Our target was a gene transfer agent family protein from Agrobacterium: MTIKSQFDGAEREFKIDPKHVAMFEGVLGRSLFAVLKEFTAGQWRFNDLALVLSFSLYGPTADLRRIDDMARSASRLGMPYSGIFPYSPHPAVIKHLQDEGHGNYADLAAAILSEAIFRGATPNGEA

We began with this 81-residue minibinder: MERRRRFYRELRRLLSAAVEVHSRARASSSPELRREARRLVREVIAVMVDVYDDELRDEETLERMANLAAILERSRRRLRR

The two are predicted to dock like this:
């Protein structure tokens, strides 16, 4: 199940893979739910909007996946899952938001976050 | 838990439908249709959050979902050619 919407001249699929949620929270600097609540309150940030669209369209970079693997390994040894998770919004996303009026996509971003959050809210791995 | 899982299965379906309506409304020349579409996305999300925070009775949740489903169907018809 993915969010589908017209974006940048084509129907695009937007998905935050459940296994990438922790790393994306690292990118945002706070939980997806906290970011969602900012969006629902009309207090969203341009950079968060751009990150949600970029990550859901293109996924993590190889470097980000490597950092996530290291953080997960440390967590298995009893250390906190933490670190610096570098990720820049995709240039095409930035350009499209600037050209089309970024406010038109805040609700799309909120929907993408909601799908990711509430897909993971079911206890599939905890029967 | 099973109740909550069933709610989210339907709410995620409604969310997908609301995003579809929103996408089509963005191409519409009608500001009214665009505003309504944005409101529908927000309302589905609001129900999802309220269910998560355990702020709605089951009856209220079912009623809001049924209302959203009906509104989304009407909006789909208005946006069809």
């Amino acid at each position: 199940m993915t969010i589908k919407s017209q974006f940048d001249g084509a129907e695009r699929e937007f998905k935050i893979d459940p296994k990438h949620v922790a790393m994306f929270e690292g990118v945002l600097g706070r939980s997806l739910f906290a970011v969602l609540k900012e969006f629902t309150a009309g207090q969203w940030r341009f950079n968060d909007l751009a990150l949600v669209l970029s990550f859901s369209l293109y996924g993590p970079t190889a470097d980000l996946r490597r950092i996530d693997d290291m953080a997960r390994s440390a967590s298995r040894l009893g250390m906190p899952y933490s670190g610096i998770f570098p990720y820049s919004p995709h240039p095409a996303v930035i350009k499209h938001l600037q050209d089309e009026g970024h406010g038109n996509y805040a609700d799309l971003a909120a929907a993408i976050l909601s799908e990711a959050i509430f897909r993971g809210a079911t206890p599939n791995g905890e029967a | 838990m099973e109740r909550r899982r069933r709610f989210y299965r339907e709410l995620r379906r409604l969310l997908s439908a609301a995003v579809e309506v929103h996408s089509r409304a963005r191409a519409s020349s009608s500001p009214e249709l665009r505003r309504e579409a944005r409101r529908l996305v927000r309302e589905v999300i609001a129900v999802m959050v309220d269910v998560y925070d355990d702020e709605l009775r089951d009856e209220e949740t079912l009623e809001r979902m049924a209302n959203l489903a009906a509104i989304l169907e009407r909006s789909r018809r208005r946006l069809r050619r």

Every structure and binding effect here was computed rather than measured.

The binder's first helix lay along the target's Ile3, Ser5 and Gln6 and reached its Glu115 and Phe118. The second helix covered the target's hydrophobic Phe33 and Leu36 and formed salt bridges with its Lys37 and Asp107. Each round mutated the best binder so far, the template.

## Round 1

For Ser16Gly with Arg38Met, the model predicted much weaker binding. Binder Arg38 had rested against the target's Asp107, which methionine only grazed. Losing a positive charge beside that acid may have hurt, as may putting flexible glycine in a helix.

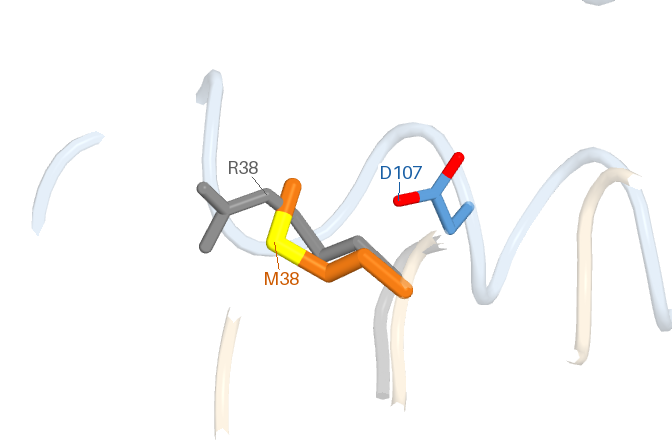
Arg38Met beside target Asp107, with the old side chain gray, the new one orange and target residues blue. Dashes in these pictures mark polar contacts in a single prediction; a bond that most other predictions lack is treated as absent in the text.

## Round 2

The expected effect of Arg12Ile, Arg26Leu, Arg38Lys and Met48Phe on affinity was strongly detrimental. No reliable pose emerged. Binder Arg12 had paired with target Glu115, and binder Arg26 had hydrogen-bonded to target Ser5 and the Gln6 backbone. Hydrocarbon side chains can do neither.

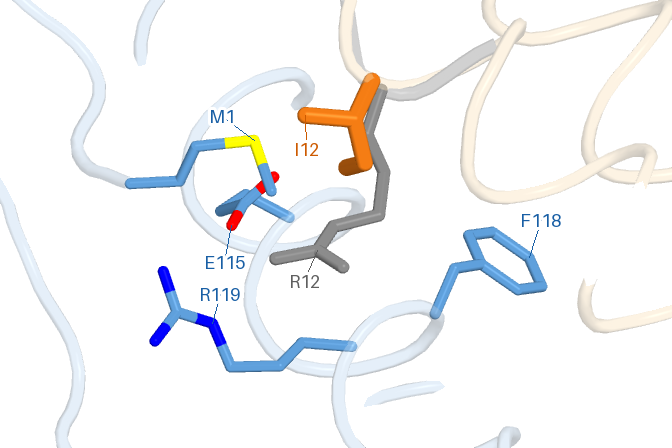
Arg12Ile, overlaid on the earlier pose, with target Met1, Glu115, Phe118 and Arg119.

## Round 3

With Arg5Met and Asp53Asn, predicted engagement was severely impaired, and the binder's placement became uncertain. Its Arg5 had only skimmed the target, so I suspect the neutralizing of its Asp53, which had formed a salt bridge with target Lys37.

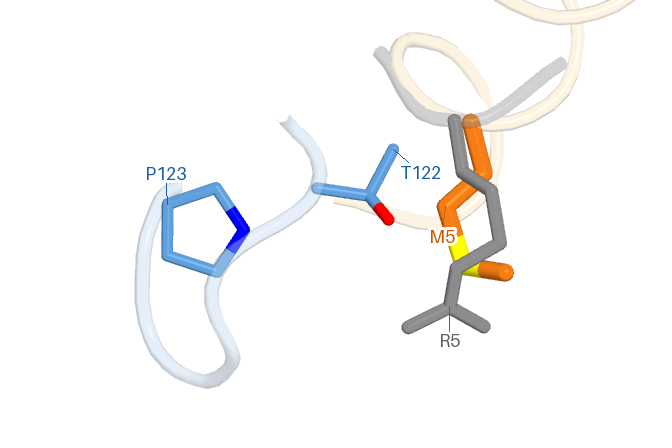
Arg5Met with target Thr122 and Pro123.

## Round 4

Leu15Tyr, Ser23Glu, Val49Asn and Asp53Glu together fell far below the template in prediction. The model settled on no dependable pose. Tyrosine may have crowded binder Leu15's place among target Ile3, Ala111, Ser114 and Glu115, while polar asparagine seemed ill suited to target Phe33.

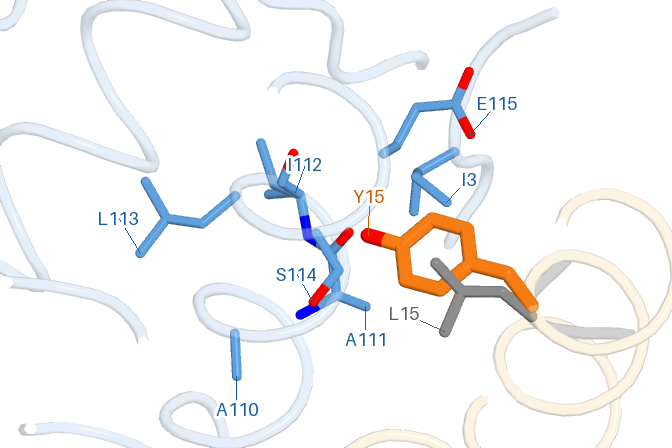
Leu15Tyr, overlaid on the earlier pose, with target Ile3, Ala111, Ser114 and Glu115.

## Round 5

As long as it carried Arg12Tyr and Val49His, the binder was expected to underperform badly. Its position was again unresolved. The mutations removed the charge facing target Glu115 and put a polar ring where valine had met target Phe33; either could have been costly.

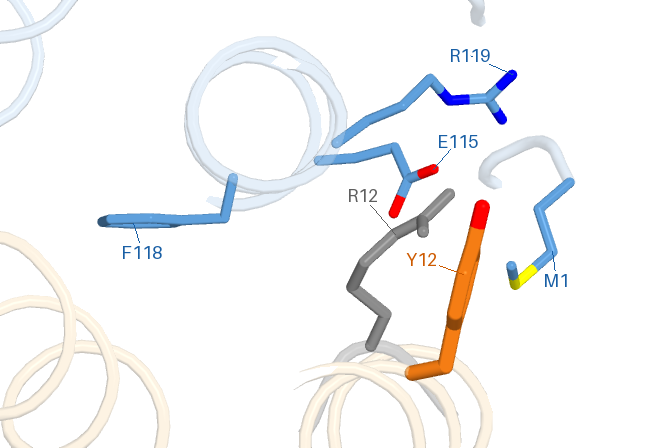
Arg12Tyr, overlaid on the earlier pose, with target Met1, Glu115, Phe118 and Arg119.

## Round 6

For Glu20His with His22Glu, the model indicated improved binding. Binder Glu20 had made no lasting contact, whereas histidine brushed target Lys4 and Glu11, perhaps easing repulsion from the latter. Binder position 22 stayed peripheral, near target Asn104, and binder Ser16 gained a hydrogen bond to the target's Thr2 backbone. Both mutations entered the template.

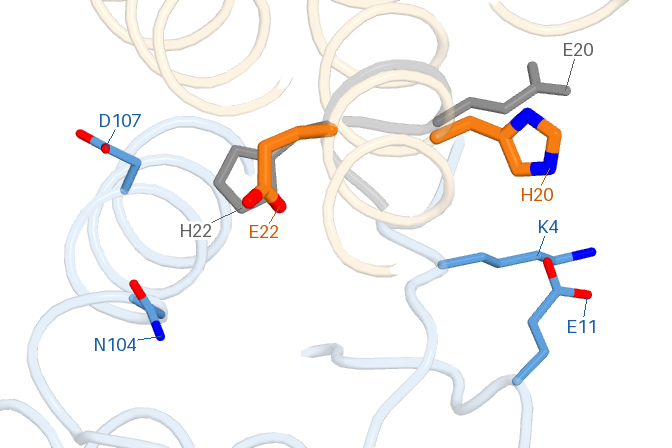
His22Glu and Glu20His with target Lys4, Glu11, Asn104 and Asp107.

## Round 7

Tyr52Ser with Glu73Arg was expected to leave affinity about the same. Serine gave up tyrosine's contact with target Phe33, kept target Phe118 and reached target Pro123, while binder position 73 stayed off the interface. The ring was apparently dispensable here. Neither mutation was kept.

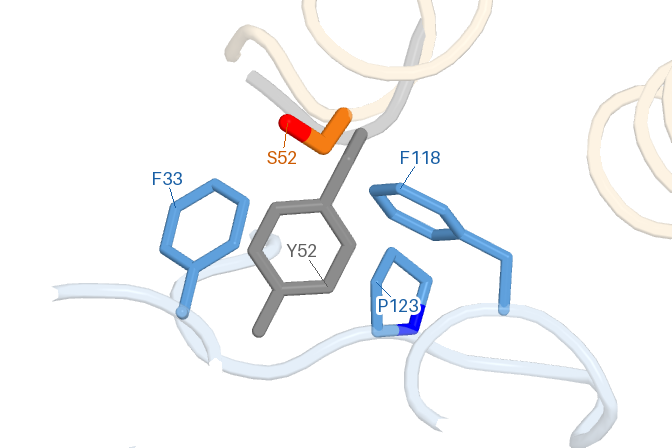
Tyr52Ser with target Phe33, Phe118 and Pro123.

## Round 8

When the binder took on Ser23Gly, Val44Ile, Val49Ile and Asp53Glu, its predicted engagement was enhanced. Valine at binder position 49 had touched only target Phe33; isoleucine also reached target Leu36 and Lys37. The longer Glu53 kept the salt bridge to that lysine and leaned on the same phenylalanine.

Fuller coverage of this patch plausibly helped, though no mutation was tested alone. In the binder, Gly23 gave up serine's hydrogen bond to target Gln6, Ile44 made no stable contact, and His20 gained a hydrogen bond to target Glu11. All four mutations joined the template.

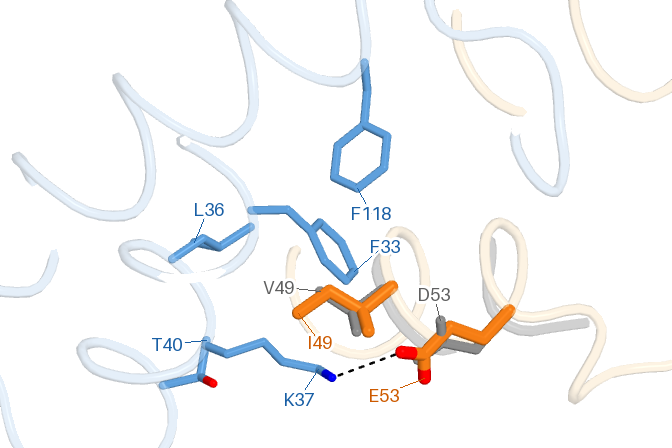
Val49Ile and Asp53Glu with target Phe33, Leu36, Lys37, Thr40 and Phe118.

## Round 9

Assessed by the model, Tyr52Phe with Glu53Phe greatly underperformed the template. Neither new ring held a contact, and binder Ile49 lost target Leu36 and Lys37. Since serine had been tolerated at binder position 52, losing the salt bridge to target Lys37 seemed the likelier cause.

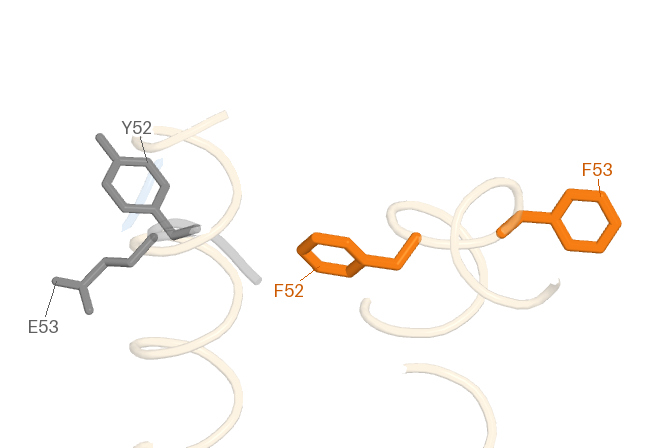
Tyr52Phe and Glu53Phe, with the old binder laid onto the new pose.

## Round 10

With Glu22Ala and Arg42Phe included, the binder was predicted to trail far behind. It adopted a different pose, with neither new residue engaged. Its Glu22 had been marginal, but its Arg42 had formed a salt bridge with target Asp107, which phenylalanine cannot replace.

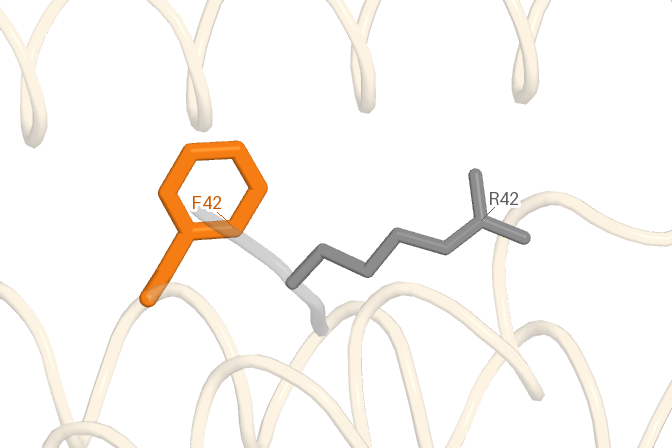
Arg42Phe, with the old binder laid onto the new pose.

## Round 11

For Ser16Asp with Arg26Tyr, modelled binding dropped sharply. Aspartate lost serine's hydrogen bond to the target's Thr2 backbone. Tyrosine bonded to target Glu100, abandoning arginine's contacts with target Ser5, Gln6 and Tyr105. Binder Leu15 and Val19 also left target Ile3, suggesting the first helix had loosened.

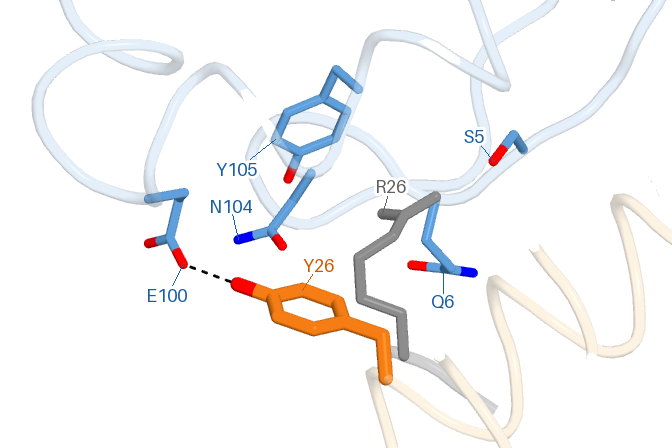
Arg26Tyr with target Ser5, Gln6, Glu100, Asn104 and Tyr105.

## Round 12

The computed effect of Val19Leu, His20Glu, Arg26Gln and Arg42Asn on affinity was highly unfavorable. The pose changed, and all four positions lost their contacts. Glutamate in place of the histidine bonded to target Glu11 may have brought repulsion, and the shorter, neutral amides probably could not substitute for the arginines.

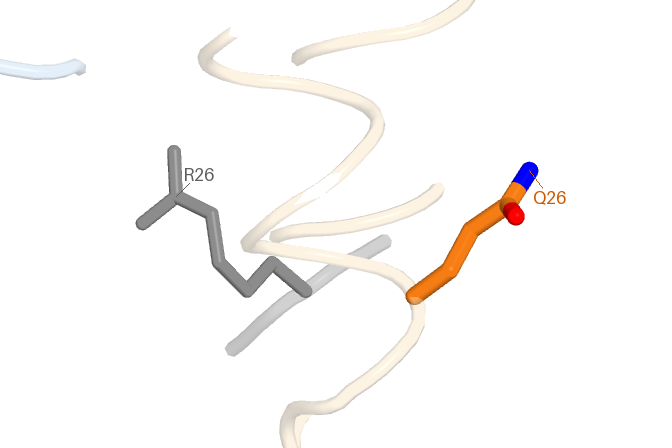
Arg26Gln, with the old binder laid onto the new pose.

## Round 13

Given Leu15Ser and His20Tyr, the binder was likely to engage far less well. No trustworthy pose was found. Small, polar serine presumably could not cover target Ile3 and Ala111 as leucine had, and tyrosine may not have reproduced histidine's bond to target Glu11.

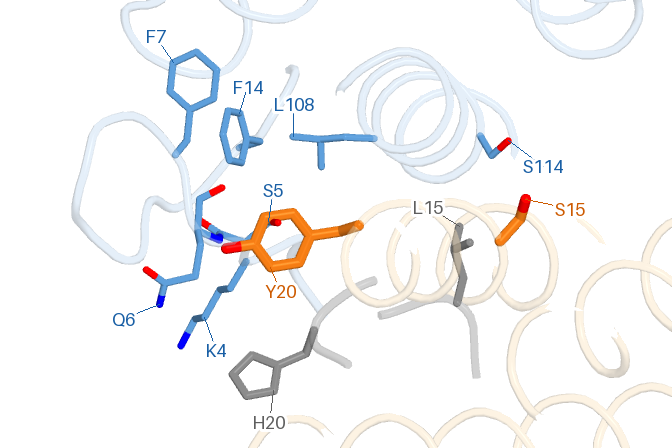
Leu15Ser and His20Tyr, overlaid on the earlier pose, with target Lys4, Ser5, Gln6 and Ser114.

## Round 14

We assessed Leu15Ile, Gly23Glu, Arg26Lys and Met48Arg, and the prediction fell well short of the template. There were new contacts: binder Glu23 bonded to the target's Gln6 backbone, and binder Arg48 paired with target Glu115. But isoleucine lost target Ile3, lysine lost arginine's hydrogen bonds, and binder Glu22 approached the like-charged target Asp107. Even conservative substitutions may have cost more than the new bonds repaid.

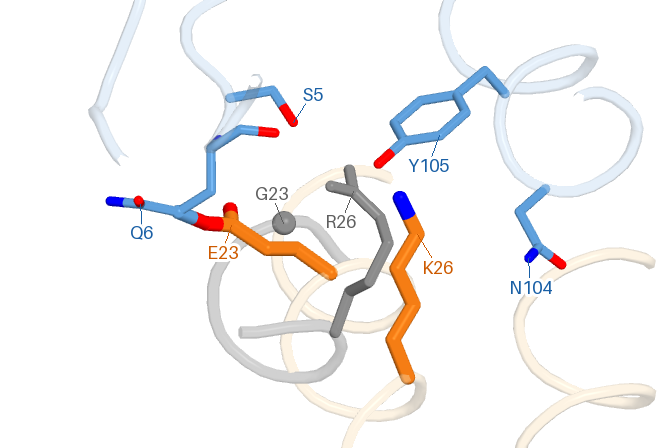
Arg26Lys and Gly23Glu with target Ser5, Gln6, Asn104 and Tyr105.

## Round 15

Carrying Arg38Val and Tyr52Leu, the binder was expected to lag far behind, and it could not be placed reliably. In the template, its Arg38 had bonded to the target's Gly103 backbone and paired with target Asp107. Valine can do neither, probably a greater loss than the tyrosine ring.

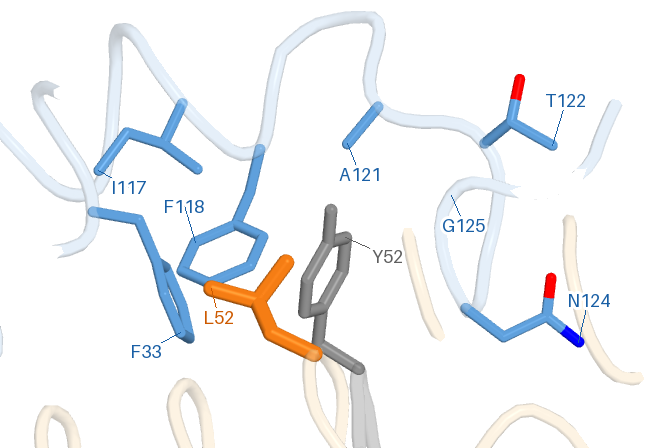
Tyr52Leu, overlaid on the earlier pose, with target Phe33, Ile117, Phe118 and Ala121.

## Round 16

For Arg24Lys, Arg26Phe, Arg34Ile and Glu53Lys, the model predicted heavily impaired binding. The pose remained uncertain. Binder Arg24 and Arg34 had been peripheral, so likelier causes were removing the hydrogen-bonding group at binder position 26 and putting a positive charge opposite target Lys37.

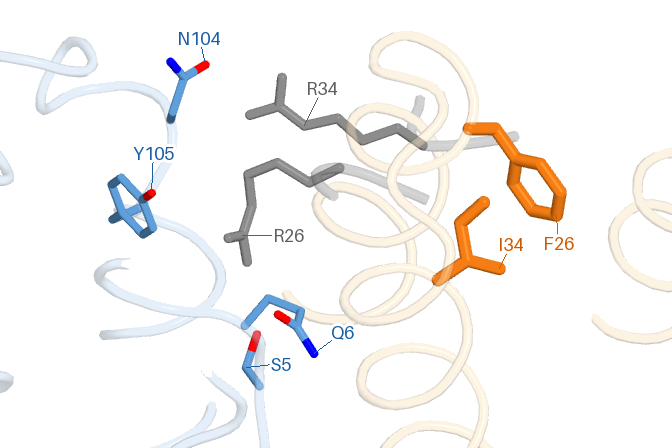
Arg26Phe and Arg34Ile, overlaid on the earlier pose, with target Ser5, Gln6, Asn104 and Tyr105.

## What the target wanted

The best design came from round 8 and carried Glu20His, His22Glu, Ser23Gly, Val44Ile, Val49Ile and Asp53Glu. Its predicted binding was far better than the starting design's, with a confidently modelled interface: MERRRRFYRELRRLLSAAVHVEGRARASSSPELRREARRLVREIIAVMIDVYEDELRDEETLERMANLAAILERSRRRLRR

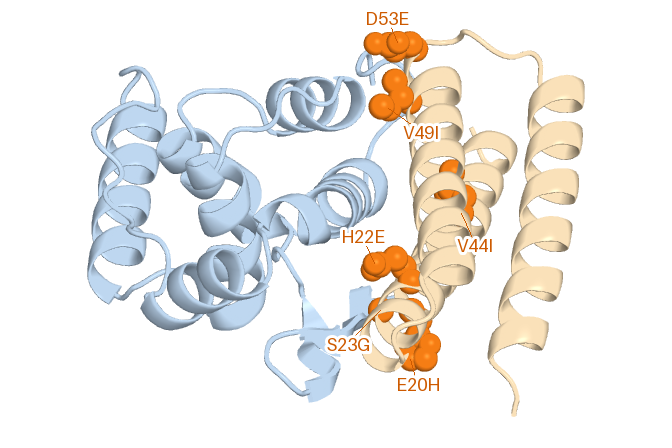
The final complex, with the target pale blue, the binder pale orange and side chains differing from the start as orange spheres.

Because mutations came in groups, the preference at each position was an inference. The predictions favored a hydrophobic center: binder Leu15 and Val19 on target Ile3, binder Ile45 and Ile49 around target Leu36 and Phe33, and binder Tyr8 and Met48 on target Phe118. Binder position 52 appeared more forgiving.

Around that center, they favored matched polar partners: binder Arg12 for target Glu115, binder Arg38 and Arg42 for target Asp107, and an acid at binder position 53 for target Lys37. Along the target's N-terminal stretch, they favored binder Ser16, His20 and Arg26, hydrogen-bonded to target Thr2, Glu11 and Ser5/Gln6, respectively.

The changes to avoid, by these predictions, were replacing those arginines or Leu15, putting a polar side chain at binder position 49, and removing or reversing the negative charge at binder position 53.